Mutations in a minibinder against a Lunatimonas HPt domain

An isoleucine on a target helix, cupped by aromatic side chains from the binder, marked this site on an HPt domain-containing protein from Lunatimonas. All structures and binding effects here were computed, and none was measured.

Target sequence: MDKPDRHEKIYDLINLEEISGGSNEFIEQMILLFLDQAENTMKGMKQALDTGNIREIRNLAHQLKPSVDNIRVEELGKTIRQVEDLAENRPNSSDLPHQVSLAMEQLAELVGQLKRDFSSLL

Starting binder, 90 residues: SLEKKLKELLKKIKEKVKKEGLDPREILKLLLRELREFMKKEGYLGPEDEDLFVFNEEDGFVFFSYEDMSPRQKEVVRLFFKYAKEAFSA

Predicted complex (target, then binder):
Amino acid sequence: MDKPDRHEKIYDLINLEEISGGSNEFIEQMILLFLDQAENTMKGMKQALDTGNIREIRNLAHQLKPSVDNIRVEELGKTIRQVEDLAENRPNSSDLPHQVSLAMEQLAELVGQLKRDFSSLL
Amino acid sequence: SLEKKLKELLKKIKEKVKKEGLDPREILKLLLRELREFMKKEGYLGPEDEDLFVFNEEDGFVFFSYEDMSPRQKEVVRLFFKYAKEAFSA
């Protein structure tokens, strides 16, 4: 079976490797915990958009920010900070729903990459 | 010393893991909570660091901003996980 062409990774593990002293078991468990957070965040953001719950949007973005930084997802990191800032300072801006939708798309791509790269854990 | 305190902490964590029969994911969650409490108690986290560890026990996730930590905070984190690896590899 031919494997597909390699896609550009949007994350890296240098921080997790440093934290864990190179322990693959701890890295894998950290990734599994992140996948749970990511799935809950996408569900929570969709529900919060649908109900206009701006406080929950801000909270979800705030909570996701350090996790995204730990695996160095630069573009999602920028987007989630914009979501948090808009939710906090300009909640009525039409940019907020657009940035939340962008964050969910970027998070879904990240989740897809992680699930493929760590499929043996699933 | 920092090393002695961390080794004593990890011994207690290992005893709790064994007593409660925690699986690897539960062990990691416990490690992350204990690390945060240790760093608070020992003065490695000031008021400006409140958001370095976000704890959400209901969702089963604890996370931290390693990238935003000072070199001294990073050293504690690395030593903690070094001793955790030693404690659970034996």

That isoleucine, target I19, lay against binder F64, Y66, V77 and F81. The binder's second helix covered target Q29, M30, L33 and D36, while its strands and the following loop ran past target Q63, P66 and N70.

The first design carried F55->E in the binder's first strand, where the phenylalanine had no consistent contact with the target. This binder was predicted to bind more strongly than the start and became the baseline. The glutamate only grazed target Q63, so the contacts did not explain the gain.

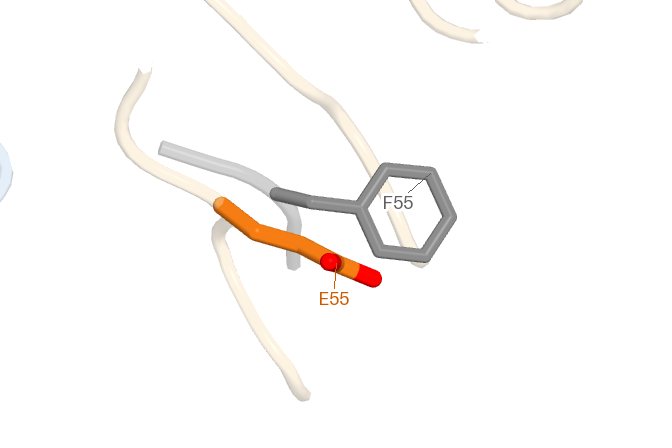
Binder F55->E, with the old side chain gray and the new one orange; target residues, blue in close-ups, were too distant to draw here. Dashes in these pictures mark polar contacts in a single prediction; the discussion ignores those that don't recur across predictions.

The next design combined E67->L + V77->T. Binder E67, in the loop, had a hydrogen bond to target N15 and a salt bridge to target R72, and V77, in the third helix, rested on target I19. The change decreased predicted affinity and was dropped. L67 lay against target D69 without either polar link, and T77 scarcely reached I19. The lost hydrogen bond or the thinner hydrophobic cover may have mattered, but the mutations were not separated.

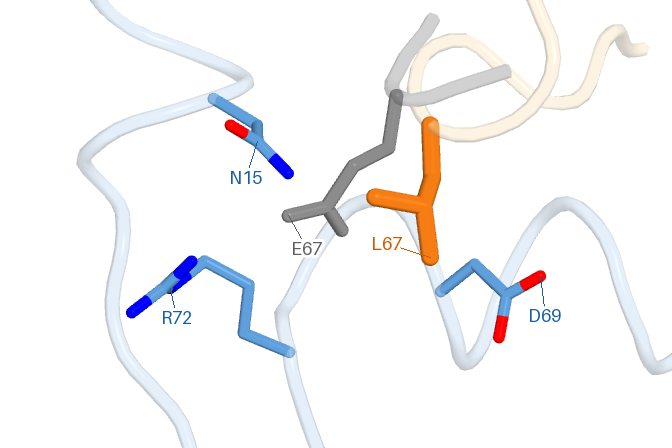
Binder E67->L with target N15, D69 and R72.

F61->T replaced a second-strand ring that had leaned on target L33. The variant was predicted to be affinity-enhancing and was carried forward. T61 still touched L33, while binder F63 left target S67 and N70 for L33 and Q37. Threonine suits a strand, and its smaller size may have let the neighboring ring settle against the leucine.

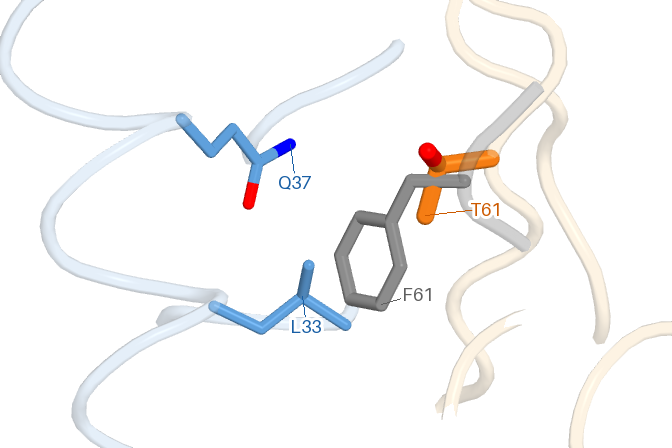
Binder F61->T with target L33 and Q37.

V54->N + E67->Q altered a first-strand valine lying against target H62, Q63 and P66, and the glutamate linked to target N15 and R72. Following these mutations, modelled binding was reduced, and the baseline stood. N54 hydrogen-bonded to H62 and kept P66 but lost Q63. Binder Q67 kept the N15 bond and traded R72 for target D69. The new hydrogen bonds perhaps failed to repay the cost of taking an amide out of water, though neither mutation was tested alone.

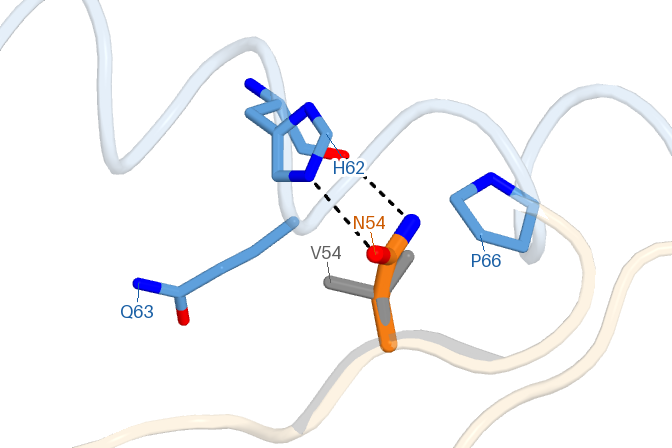
Binder V54->N with target H62, Q63 and P66.

L32->Q + R36->W changed the binder's second helix, where L32 had only brushed target M30 and L33, and R36 had no lasting target contact. With both made, recognition of the target was expected to improve, and the pair joined the baseline. The new side chains touched the target no more than the old ones. Elsewhere, binder L31 and A84 reached target F26 and binder F81 reached target M30, while binder R78 lost a salt bridge to target E18. This suggested closer seating on the hydrophobic patch, an indirect effect that could not be assigned to either mutation.

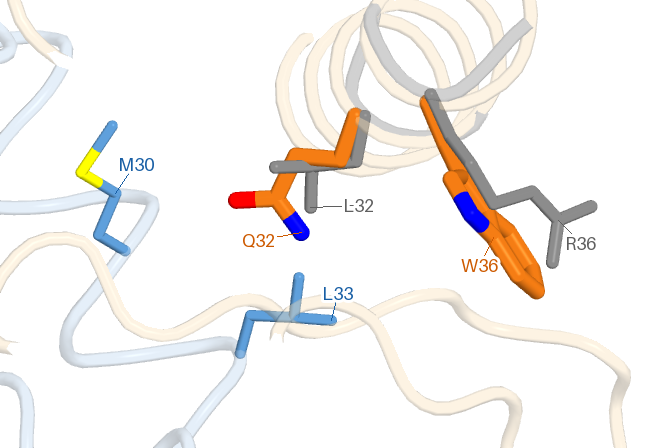
Binder L32->Q + R36->W with target M30 and L33.

Next came S65->H, at a loop serine resting on target P66. It tended to leave predicted binding alone and was not kept. The histidine retained P66 and added a hydrogen bond to target D69. Such a bond, competing with water, may have been worth little.

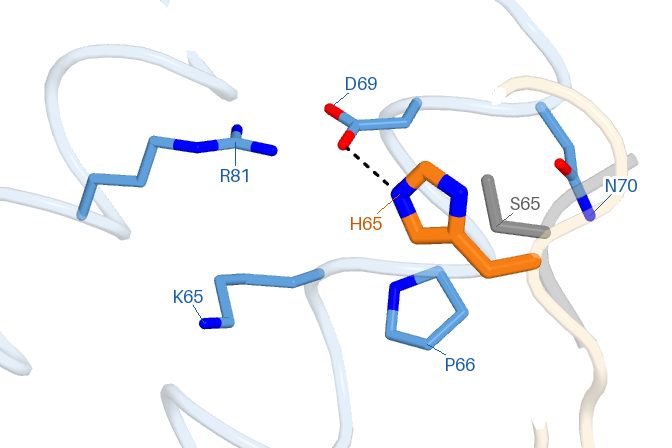
Binder S65->H with target K65, P66, D69, N70 and R81.

D68->S was evaluated at a loop aspartate that sat near another negative charge, target D69. This binder was predicted to bind about as strongly as the baseline, which stayed in place. The serine removed the pairing of like charges and made only glancing contact with D69, so any repulsion had probably been mild.

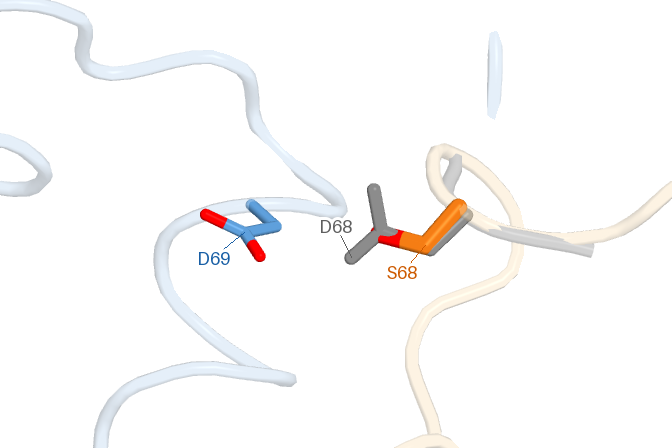
Binder D68->S with target D69.

K29->Y + L31->G changed two second-helix residues, the lysine touching target L33 and the leucine touching target F26. The change greatly decreased computed affinity and was discarded. Y29 still met L33, but G31 had no stable contact. Binder P24, L28 and T61 also lost target Q29, M30 and L33, respectively. Contacts appeared at target H62 and Q63, and binder E58 came near the like-charged target E56. Glycine could both uncover F26 and loosen the helix, although the tyrosine may have shared responsibility.

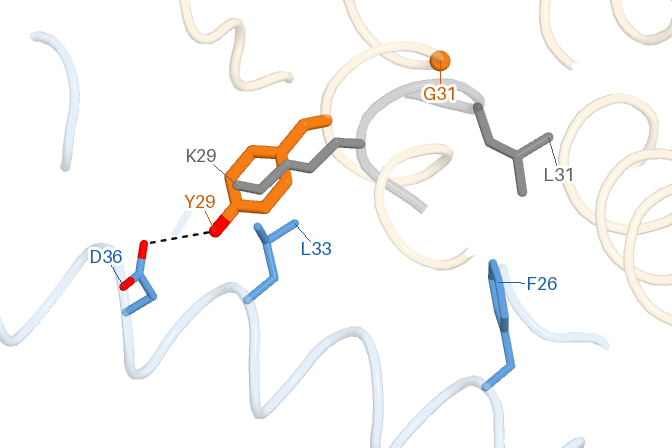
Binder K29->Y + L31->G with target F26, L33 and D36.

N56->S shortened a first-strand residue that had just skimmed target Q63. The variant was predicted to be roughly affinity-preserving and was not adopted. The serine also skimmed Q63, while binder V54 gained target H62 and binder E57 gained target N59. These added contacts apparently contributed little.

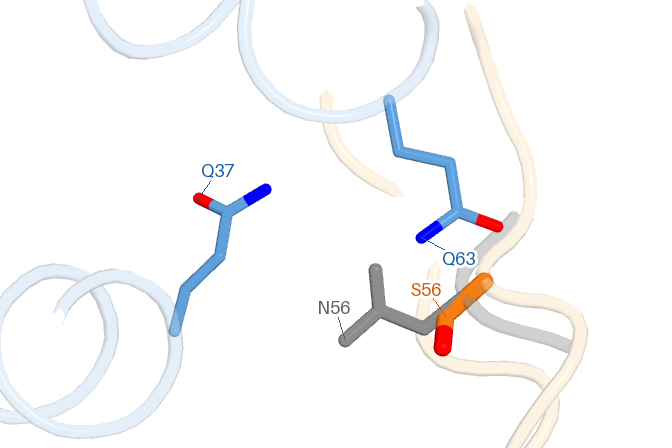
Binder N56->S with target Q37 and Q63.

P24->N + S65->Y replaced the second-helix proline beside target Q29 and the loop serine beside target P66. Following the pair, predicted binding was essentially unaltered, and the baseline held. N24 kept Q29, and Y65 spread across target K65, P66 and D69. Binder N56 and F63 gained target Q63 and P66, respectively, and binder E58 again approached target E56. As with histidine, a ring at binder position 65 brought more contact without evident benefit.

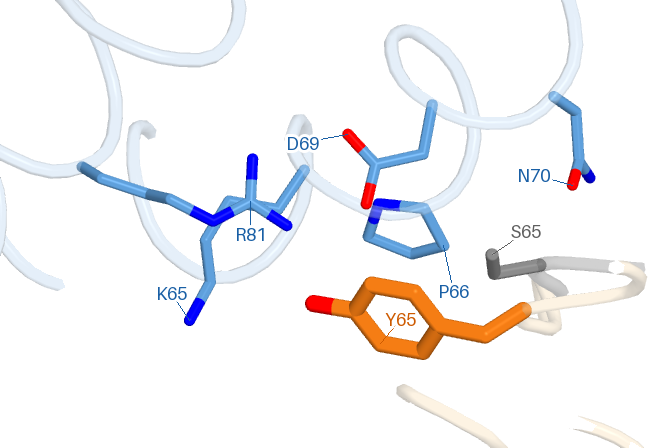
Binder S65->Y with target K65, P66, D69, N70 and R81.

In L28->Y + F81->V, the binder's second-helix leucine had nestled among target Q29, M30 and L33, and its third-helix phenylalanine had covered target I19, F26 and M30. With both replaced, recognition was predicted to deteriorate sharply, and neither mutation was kept. Y28 met F26 and Q29, and V81 reached only I19 and F26. Binder P24, L31 and T61 lost their contacts, although binder R78 gained a salt bridge to target E18 and binder K85 a hydrogen bond to the backbone of target S20. Both mutated positions had let go of M30, and the polar gains probably could not replace that hydrophobic fit.

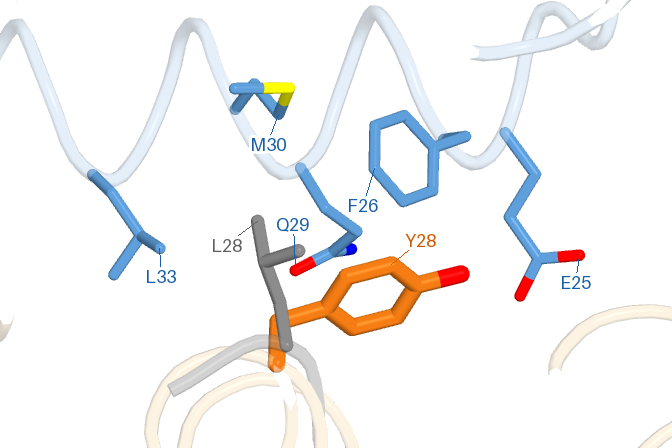
Binder L28->Y with target E25, F26, Q29, M30 and L33.

P24->H, at the proline that touched target Q29, tended to leave modelled binding where it was, and the baseline was retained. The histidine still touched Q29, and binder N56 formed a hydrogen bond to target Q37. The Q29 contact seemed not to require proline.

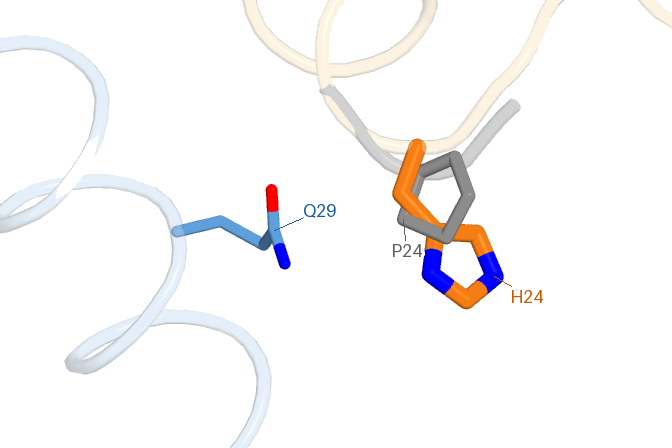
Binder P24->H with target Q29.

P24->D put a negative charge in place of the same proline next to target Q29. This binder was computed to bind about as strongly as the baseline and was set aside. Aspartate also kept that contact, which suggested a position tolerant of charge as well as shape.

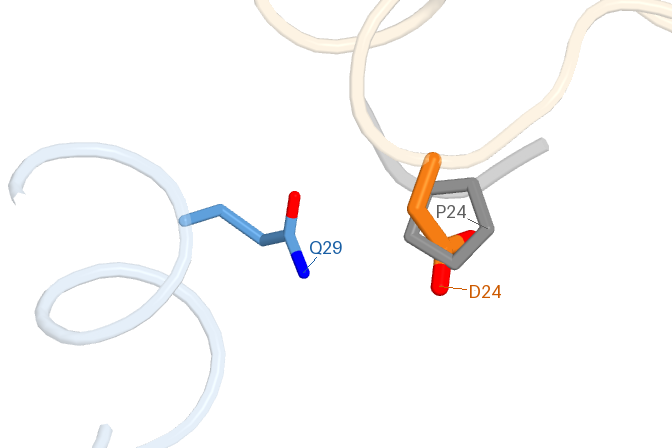
Binder P24->D with target Q29.

R25->S + E67->T replaced two charged binder residues. R25, in the second helix, had lain along target L33 and paired with target D36, while E67 had hydrogen bonds to target N15 and N70 and paired with target R72. The change did not appreciably alter predicted affinity and was not carried forward. S25 merely brushed target Q29, and T67 hydrogen-bonded to N15 and the backbone of target D69. Both salt bridges were gone, so neither appeared essential, though one mutation could have offset the other.

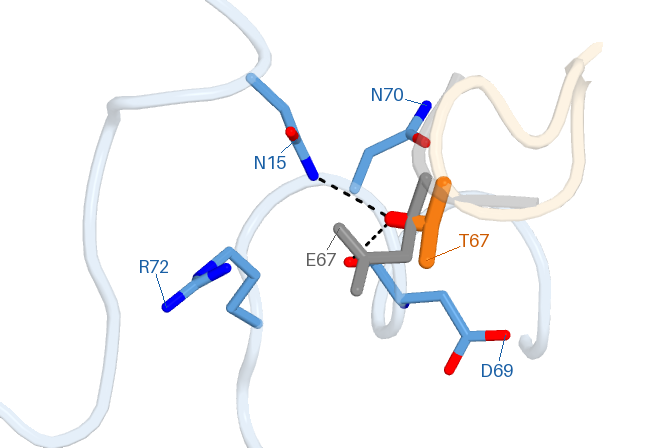
Binder E67->T with target N15, D69, N70 and R72.

D68->R reversed the charge of the loop aspartate near target D69. The variant was modelled as about affinity-preserving, leaving the baseline unchanged. The arginine ended up near target R81, exchanging one like-charge neighbor for another. Together with the serine result, this implied that charge here mattered little.

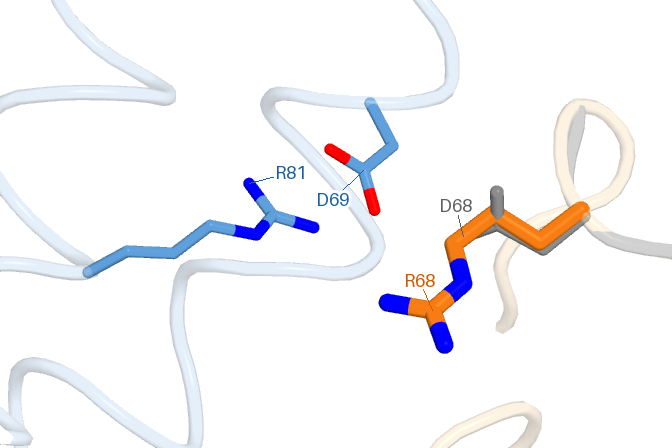
Binder D68->R with target D69 and R81.

L28->Y was then made alone, at the leucine seated among target Q29, M30 and L33. Following this mutation, predicted binding was reduced, and the leucine stayed. The tyrosine kept Q29 but exchanged M30 and L33 for target F26, and binder P24, L31 and T61 again lost their contacts. The ring was probably too bulky for the leucine's place. The loss was smaller than with L28->Y + F81->V, suggesting that shrinking binder F81 had done further harm in that pair.

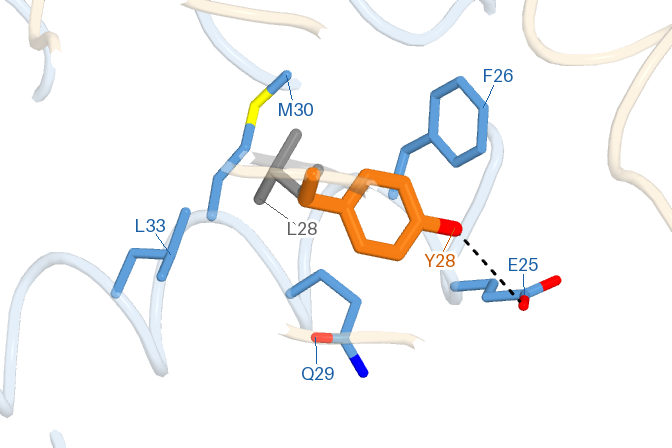
Binder L28->Y with target E25, F26, Q29, M30 and L33.

The best design overall carried F55->E + F61->T + L32->Q + R36->W. It ranked far above the start in predicted binding, and its interface was modelled with confidence.

Final binder: SLEKKLKELLKKIKEKVKKEGLDPREILKLLQRELWEFMKKEGYLGPEDEDLFVENEEDGTVFFSYEDMSPRQKEVVRLFFKYAKEAFSA

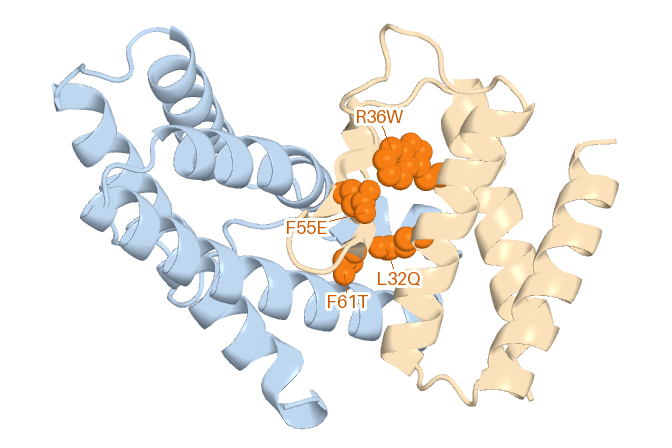
The final complex, with the target pale blue, the binder pale orange and side chains that differ from the start as orange spheres.

The predictions favored a binder that closely covered the hydrophobic surface of target I19, F26, M30 and L33. That meant leucine at binder position 28 and, on evidence from paired mutations, a large aromatic at 81, leucine at 31 and valines at 77 and 54, the last lying by target Q63 and P66. Threonine was preferred to phenylalanine at binder position 61, with F63 alongside on target L33. Binder E55 and the Q32 and W36 pair were favored despite little direct contact. Binder F64 and Y66 covered target I19 and made backbone hydrogen bonds to target N70, but were never varied.

The predictions disfavored tyrosine at binder position 28, along with the pairs that put glycine at 31, a smaller residue at 81, or polar residues at 54 or 77. They were largely indifferent to the substitutions at binder positions 24, 56, 65 and 68. Overall, they favored preserving the hydrophobic fit over adding hydrogen bonds or adjusting charges around it.